# Side-chain replacements in an antibody Fv modelled against YoeB

The starting design was an antibody Fv modelled against a largely helical face of YoeB, a putative mRNA interferase from Bacteroidota. Its VH loops covered most of the site, while VL reached toward the target's N-terminal strand. All the structures and effects on binding described here were computational predictions, with nothing measured.

Target: MDIIYYDEALADIEFWKKSGNKTIQKKIQQLIIAILKDPYEGIGKPEPLKHDLSSLWSRRINREHRIIYQILNDALHIHSLRGHYK

Starting design: VH: EVQLVESGGGLVQPGGSLRLSCAASGFTVGDDQMNWVRQAPGKGLEWVSYIIAEGDYAYYADSVKGRFTISRDNAKNSLYLQMNSLRAEDTAVYYCARADLLDVKGIFYYAFDYWGQGTLVTVSS VL: DIVMTQSPLSLPVTPGEPASISCRSSQSLPKTLGLYLLDWYLQKPGQSPQLLIYLSSLRESGVPDRFSGSGSGTDFTLKISRVEAEDVGVYYCMQMTGGITFGQGTRLEIK

This is the structural model for those sequences.
């Protein structure tokens, strides 16, 4: 399964690297590995985003931040790694 | 400057218990994913368990699930492996290993960047 | 879990010759930015394992450039362009995206 970062997610990676918050960086990688193992169960309270018909999912990085992702064509698409999805 | 020192290995009978320790220096154990990896005599490496930075979330190989418990004590900067109901096939050198972020452009990536010297566990066969 | 299979298991090499070690996974490994989530470790005689190559092709700090990694999908290769005496040991491939599993190891020896 390929891992594809969208432009917002790439910018979020750079934000977290510049922030120096290694706890969040480590958590994001742990969540990505968990998603690769099972996209719909595991750590971070995986939840579908039902108001968005694009089949997006969320997992919690912490109280303030989420990974927004989806599985399409046997690839993991990462939309964002910062903030809440409304 | 980073060091990992395992201890607590020894000879034990089948069905017995041992507690392994891994003392860390040069970094904070609570900040990284910490792993136990074992190597049976003359054999290859086998991952046993890890605990993530939050301390309470632990994962186990199927071969040890229910028998082994990984834990850490951040005040003592130490990692532990409680091994119960030991079997002959648990005979191995046990390593602790740190997984930490590598400097990789554009992504986050972990690898096992530091390993201890290992401690030998012999379950009398 | 993903099974990792190495070949050869034993690799005697004359000093100065190239060496090639193969690692095959039971299913395609994840890829990002053209890099596969596969690592290589070296265990020298009497020592603990040490990280050599990560993300299929990136060298860890301090690793000589005579070591290179490549591959795709399920087939990965570690190459040593000119084997030196200090390269003796057992080489393991490893992945952490379908369980955490190592190959059986390839013992490199000087003959």

Numbering is sequential along each chain. Binder residues carry VH or VL, and unlabelled residues belong to the target.

Lys26 formed a polar hub, with salt bridges to VH Asp32 and VH Asp100 and a hydrogen bond to the backbone of VH Asp31. In CDR-H3, VH Phe108 lay against Ile13, Lys17, Gln25 and Ile28, while the loop's backbone hydrogen-bonded to Lys17. CDR-H2 met Lys27, Gln30 and Ile43, and the VL loops held Asp2, Ile3 and Leu36.

## VH Ile52Leu and VL Thr97Ile

The way I see it, VH Ile52Leu with VL Thr97Ile was a predicted gain for binding, and this variant became the current lead. VH Leu52 kept the contact with Gln30 and also reached Ile43. In CDR-L3, VL Ile97 added Ile33 to the threonine's contact with Leu36.

Elsewhere, VL Met96 settled against Ile33 and VL Lys31 gained a main-chain hydrogen bond with Met1, while VH Glu54 lost its salt bridge to Lys27. Better coverage of hydrophobic surface probably helped, though I could not divide the credit.

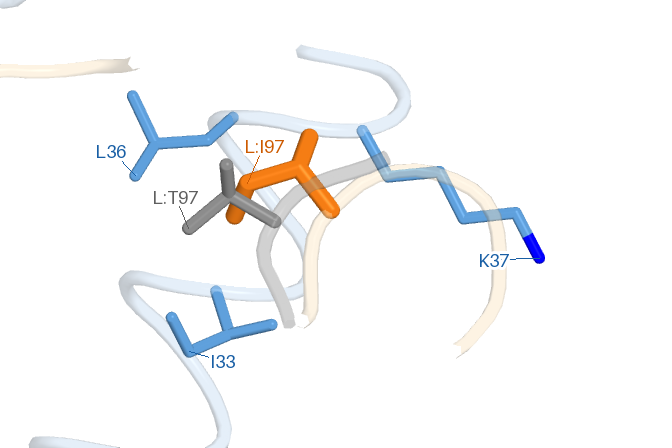
VL Thr97Ile, with the old side chain in gray, the new one in orange, and target Ile33, Leu36 and Lys37 in blue. Here and below, any dashes link polar atoms that lie close in one sampled model; the text follows the consensus of the predictions, so the two can differ.

## VH Leu101Asn

VH Leu101Asn, applied to the current lead, yielded a looser predicted binder and was dropped. This CDR-H3 leucine had rested on Gln25 and Lys26, whereas asparagine only grazed them. Both target residues have aliphatic stems that presumably suited leucine better than a polar amide. A new contact between VH Tyr59 and Lys37 did not compensate.

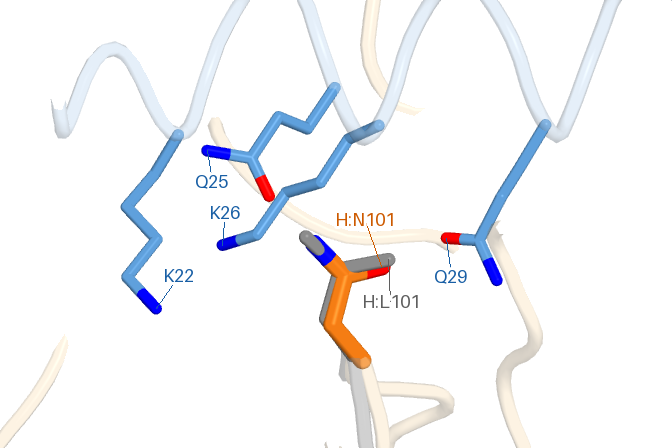
VH Leu101Asn beside target Lys22, Gln25, Lys26 and Gln29.

## VH Tyr110Trp and VL Leu37Ser

With VH Tyr110Trp and VL Leu37Ser, predicted binding weakened sharply, and neither was kept. The CDR-H3 tyrosine had spanned Gln29 and Gln30; tryptophan held only Gln29, adding a backbone hydrogen bond there. In CDR-L1, serine gave up the leucine's faint contacts with Ile33 and Leu36, while VL Thr32 picked up Tyr5. These modest shifts did not explain so large a drop.

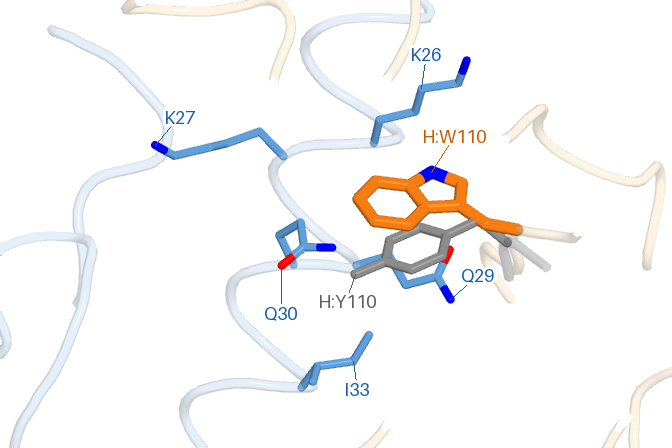
VH Tyr110Trp with target Lys26, Lys27, Gln29, Gln30 and Ile33.

## VH Tyr109Leu

Introduced into the current lead, VH Tyr109Leu produced a large loss in computed binding and was discarded. The tyrosine had merely brushed Gln29, and leucine did little more. Yet the backbones of VH Val104 and VH Ile107 both let go of Lys17, and VH Tyr110 left Gln30. I inferred that the tyrosine supported the shape of CDR-H3, positioning its neighbours against the target.

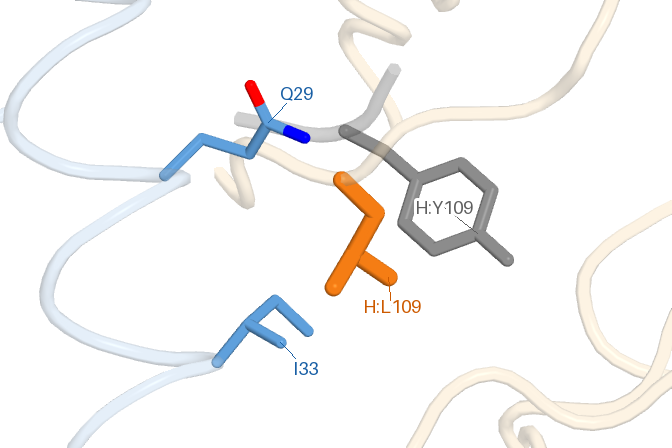
VH Tyr109Leu near target Gln29 and Ile33.

## VH Tyr57Leu

As I read it, VH Tyr57Leu was a loss for predicted binding, so the tyrosine stayed. Either side chain at this CDR-H2 position lay against Ile43, leaving no obvious explanation in the contacts. A broad ring may simply have covered the isoleucine better.

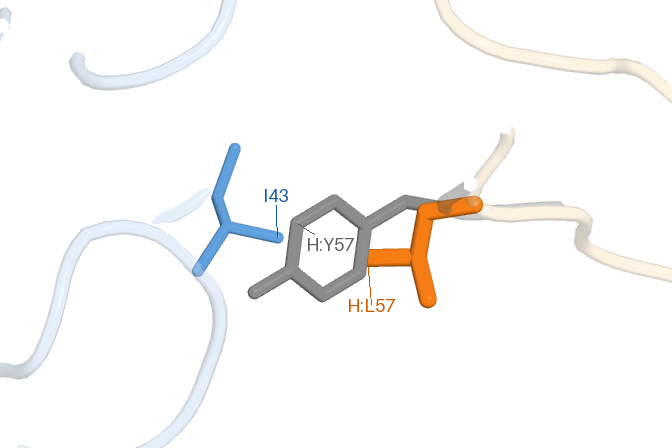
VH Tyr57Leu beside target Ile43.

## VH Val104Ile and VH Gly106Glu

Applied together, VH Val104Ile and VH Gly106Glu yielded a binder predicted to be about equivalent to the current lead, which remained in place. VH Ile104 preserved the hydrogen bond to Lys17, understandably for an interaction made through the backbone. VH Glu106, like the glycine, only skimmed Leu10, Ile13 and Lys17, and its charge found no salt-bridge partner.

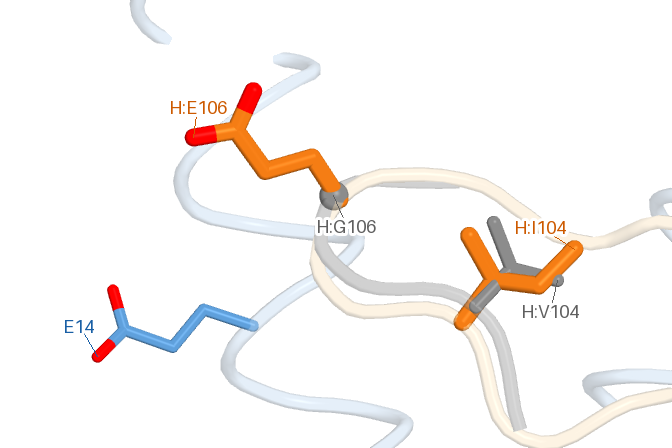
VH Gly106Glu and VH Val104Ile with target Glu14.

## VH Asp32Tyr and VH Leu52Glu

With VH Asp32Tyr and VH Leu52Glu, modelled binding weakened greatly, and the pair was set aside. In CDR-H1, tyrosine traded the salt bridge to Lys26 for glancing contacts with Lys22 and Lys26. VH Glu52 stayed on Gln30 but lost Ile43, a poor partner for a carboxylate. Either change could have done the damage, which new packing between VH Phe108 and Trp16 did not offset.

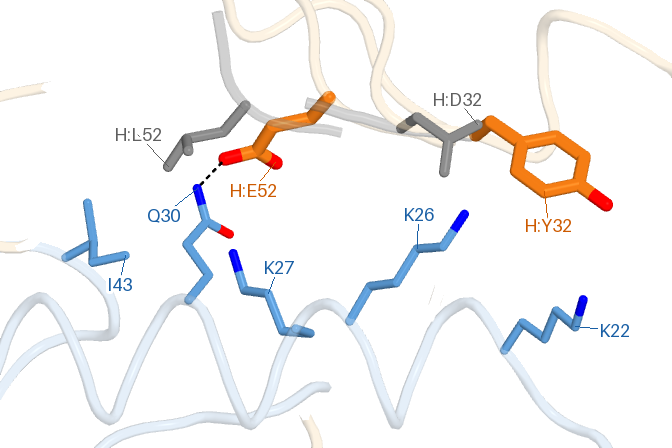
VH Leu52Glu and VH Asp32Tyr among target Lys22, Lys26, Lys27, Gln30 and Ile43.

## VH Leu52His and VL Lys31Leu

Introduced into the current lead, VH Leu52His and VL Lys31Leu produced a steep loss in predicted binding and went no further. Histidine also kept Gln30 while losing Ile43. VL Leu31 retained the main-chain hydrogen bond with Ile3, but lost the one with Met1 and the lysine's salt bridge to Asp2. Both sites plausibly contributed.

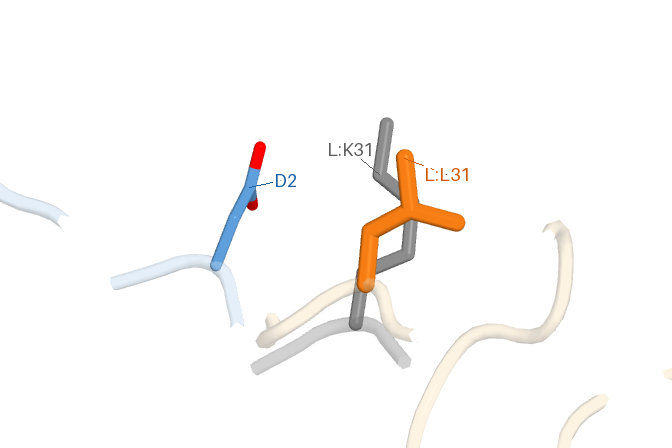
VL Lys31Leu next to target Asp2.

## VH Ala53Ser and VH Gly106Leu

To my eye, VH Ala53Ser with VH Gly106Leu was a non-event for predicted binding, and neither was carried forward. Serine hydrogen-bonded to Gln30, which alanine had scarcely reached, and VH Glu54 regained its salt bridge to Lys27. VH Leu106 remained as peripheral as the glycine. The new polar interactions may only have repaid the cost of displacing water.

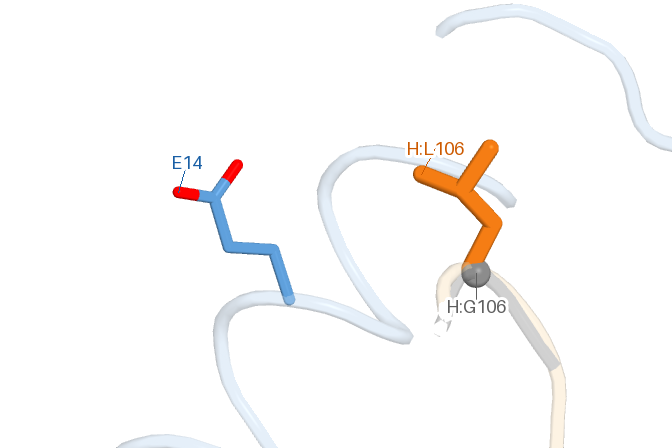
VH Gly106Leu with target Glu14.

## VH Asp32Gln and VH Tyr109Phe

VH Asp32Gln and VH Tyr109Phe, applied to the current lead, yielded a much looser binder in the prediction and were dropped. Glutamine replaced the salt bridge to Lys26 with a hydrogen bond. Phenylalanine engaged Gln29 more closely than tyrosine had, through packing and a backbone hydrogen bond.

Around it, VH Leu101 gained Gln29 and VH Asp103 formed a salt bridge with Lys17. However, VH Val104 and VH Ile107 lost their backbone bonds to Lys17, and VH Phe108 left Ile28. The resemblance to VH Tyr109Leu suggested a disturbed loop, although the glutamine could have shared the blame.

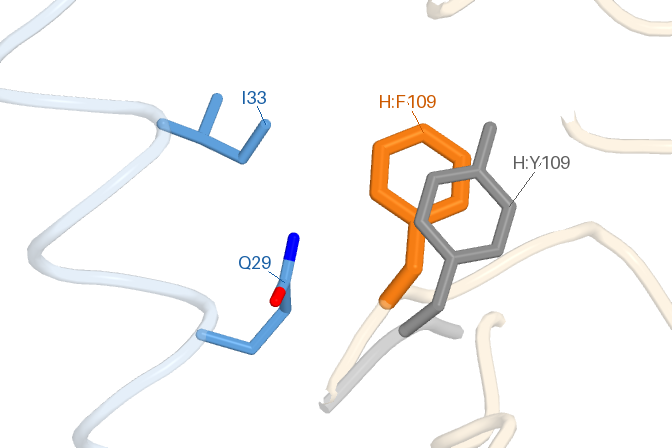
VH Tyr109Phe beside target Gln29 and Ile33.

## VH Ile107Trp and VH Tyr109Thr

With VH Ile107Trp and VH Tyr109Thr, computed binding fell far below that of the current lead, which stood. Tryptophan extended the isoleucine's packing from Tyr5 to Ile3 and Ile32, but lost the backbone bond to Lys17. Threonine, like tyrosine, hardly met Gln29.

VH Leu101 and VH Phe108 gained Gln29, and once again VH Asp103 paired with Lys17 while VH Phe108 left Ile28. I suspected another unfavorable seating of CDR-H3, without being able to separate the replacements.

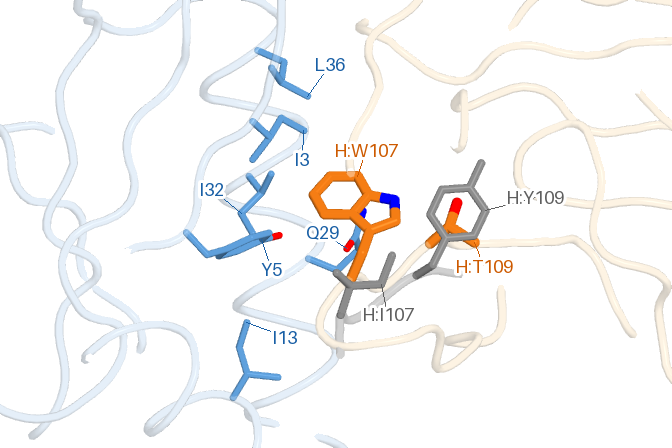
VH Ile107Trp and VH Tyr109Thr with target Ile3, Tyr5, Ile13, Gln29, Ile32 and Leu36.

## VH Gly106Trp

Introduced alone, VH Gly106Trp produced essentially no net change in predicted binding, and glycine was retained. Glycine had lightly touched Leu10, Ile13, Glu14 and Lys17; the much larger tryptophan just grazed Ile13. Together with the glutamate and leucine variants, this suggested that side chains here pointed mostly into solvent.

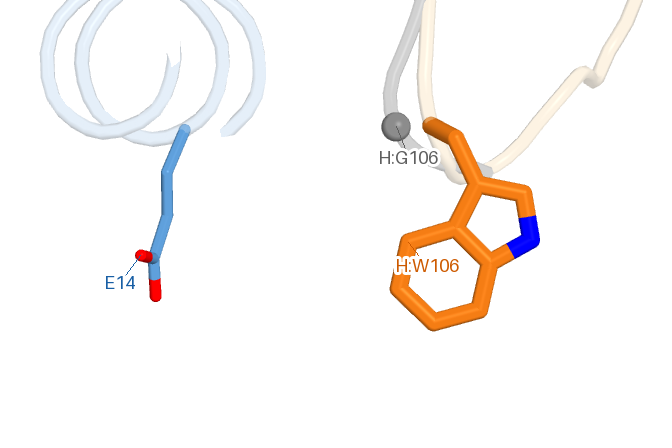
VH Gly106Trp with target Glu14.

## VH Asp32Asn

The way I see it, VH Asp32Asn was a gain for modelled binding, and the variant became the current lead. The salt bridge to Lys26 became a hydrogen bond, and the backbone of VH Ala53 gained a hydrogen bond to Gln30. With VH Asp100 already countering the lysine's charge, a neutral amide of aspartate's size may have kept the fit while being cheaper to bury.

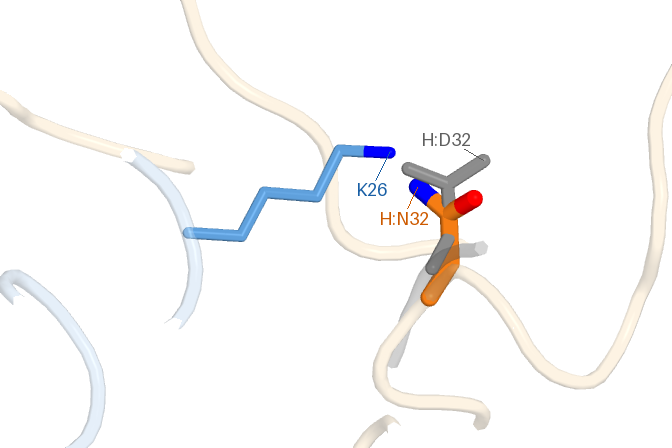
VH Asp32Asn beside target Lys26.

## VH Leu52Thr

VH Leu52Thr, applied to this new lead, yielded a looser predicted binder, so leucine stayed. Threonine still lay against Gln30 but no longer reached Ile43, and the backbone bond from VH Ala53 to Gln30 disappeared. Of the residues tried here, only leucine spanned Gln30 and Ile43, which suggested that both its shape and its hydrophobicity mattered.

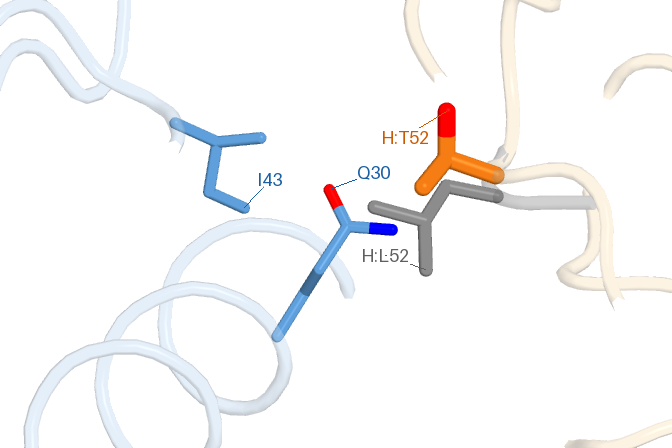
VH Leu52Thr with target Gln30 and Ile43.

## VH Leu101Trp and VL Ile97Val

With VH Leu101Trp and VL Ile97Val, predicted binding weakened severely, and both were discarded. The leucine had covered Gln25 and Lys26, and the isoleucine Ile33 and Leu36. The variant could not be placed reliably on the target, so its contacts were unknown. Crowding by tryptophan or reduced coverage by valine remained guesses.

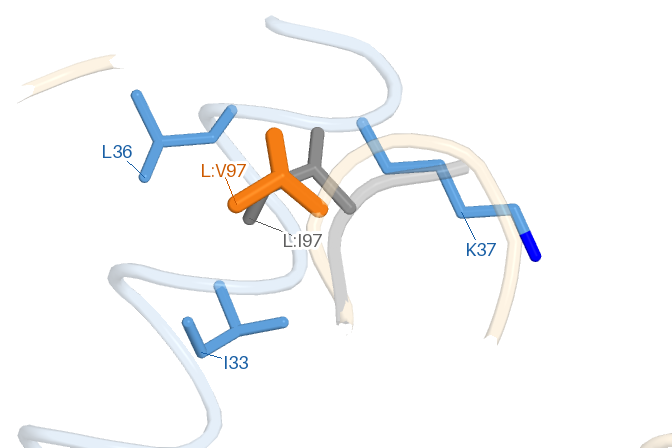
VL Ile97Val near target Ile33, Leu36 and Lys37, with the variant superimposed on the earlier design's pose.

## VH Asp31Tyr and VH Asp100Thr

Introduced into the current lead, VH Asp31Tyr and VH Asp100Thr produced a large loss in expected binding and were not kept. VH Tyr31 lost the backbone hydrogen bond to Lys26, only brushing it and Thr23. VH Thr100 gave up the salt bridge and made no lasting contact, and VH Ala53 lost its bond to Gln30. Leaving Lys26 without an acidic partner seemed the likeliest cause, though neither replacement was tested alone.

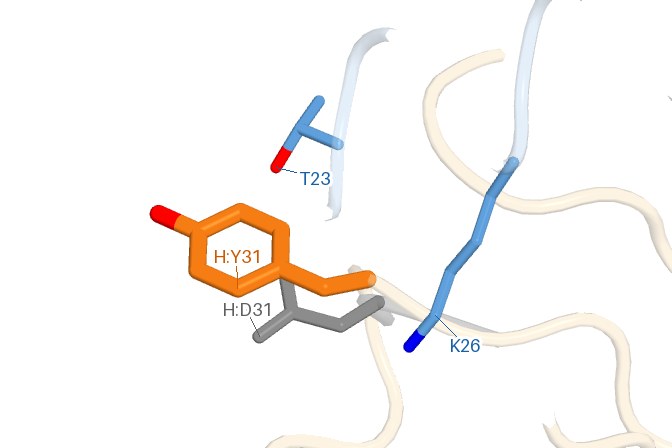
VH Asp31Tyr beside target Thr23 and Lys26.

## VH Glu54Gly

As I read it, VH Glu54Gly was a non-event for computed binding, and the current lead was unchanged. In that lead the glutamate had no salt bridge to Lys27 and only skimmed Thr23. Glycine made no consistent contact, but there had apparently been little to lose.

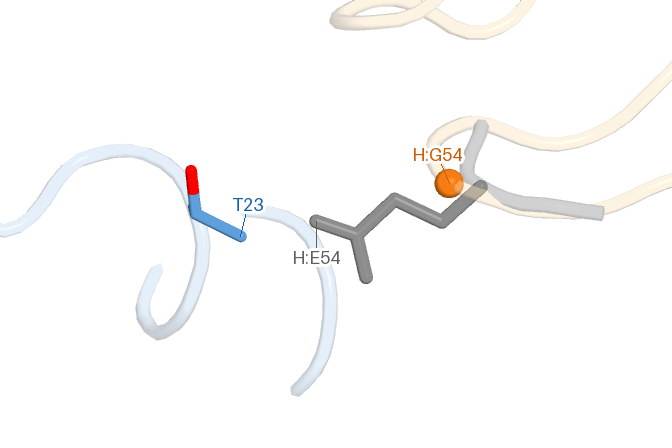
VH Glu54Gly near target Thr23.

## VH Ala53Leu and VH Tyr110Thr

Applied to the current lead, VH Ala53Leu and VH Tyr110Thr yielded a tighter predicted binder, and both were kept. VH Leu53 preserved the backbone bond to Gln30 and laid its side chain against Lys26, Lys27 and Gln30. VH Thr110 held Gln29 but relinquished Gln30.

VH Leu101 also gained Lys22 and VH Phe108 gained Trp16, while VL Met96 left Ile33. Leucine covering the stems of polar residues was a plausible source of the gain, but the threonine may have contributed too.

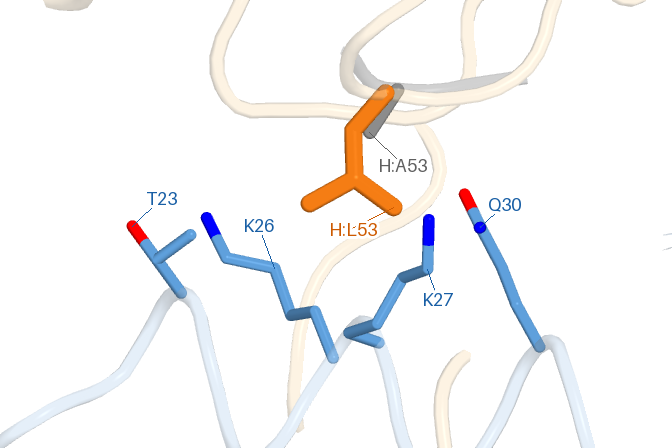
VH Ala53Leu among target Thr23, Lys26, Lys27 and Gln30.

## The resulting design and what the target favors

That variant was the best overall, with a confidently modelled interface and far better predicted binding than the start. It carried VH Asp32Asn, VH Ile52Leu, VH Ala53Leu, VH Tyr110Thr and VL Thr97Ile.

Final design: VH: EVQLVESGGGLVQPGGSLRLSCAASGFTVGDNQMNWVRQAPGKGLEWVSYILLEGDYAYYADSVKGRFTISRDNAKNSLYLQMNSLRAEDTAVYYCARADLLDVKGIFYTAFDYWGQGTLVTVSS VL: DIVMTQSPLSLPVTPGEPASISCRSSQSLPKTLGLYLLDWYLQKPGQSPQLLIYLSSLRESGVPDRFSGSGSGTDFTLKISRVEAEDVGVYYCMQMIGGITFGQGTRLEIK

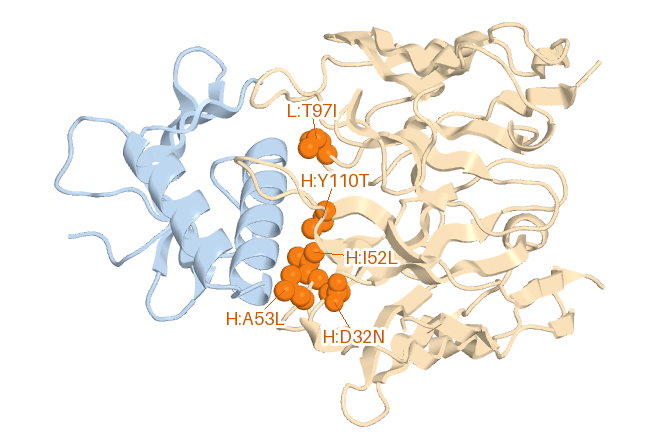
The whole final complex, with the target in pale blue, the binder in pale orange and the side chains that differ from the start as orange spheres.

Around Lys26, the predictions favored an acid at VH 100, a short neutral amide at VH 32 and a backbone hydrogen bond from VH 31. They favored aliphatic side chains across the neighbouring surface: leucine at VH 52 to reach Ile43, leucines at VH 53 and VH 101 over lysine and glutamine stems, and isoleucine at VL 97 against Ile33 and Leu36. The support for VH Leu53, VL Ile97 and the smaller VH Thr110 came only from paired replacements.

The favored designs also kept VH Tyr57 on Ile43, VL Lys31 on Asp2, and CDR-H3 seated with its backbone on Lys17 and VH Phe108, which was never varied, against Ile13 and Ile28. VH Tyr109 appeared to support that seating despite little contact of its own. By contrast, VH 54 and VH 106 tolerated the replacements tried.

The predictions argued against replacing VH Tyr109, putting polar residues at VH 52 or VH 101, and stripping Lys26 of its acidic partners. Extra contacts did not rescue variants in which CDR-H3 lost backbone bonding to Lys17.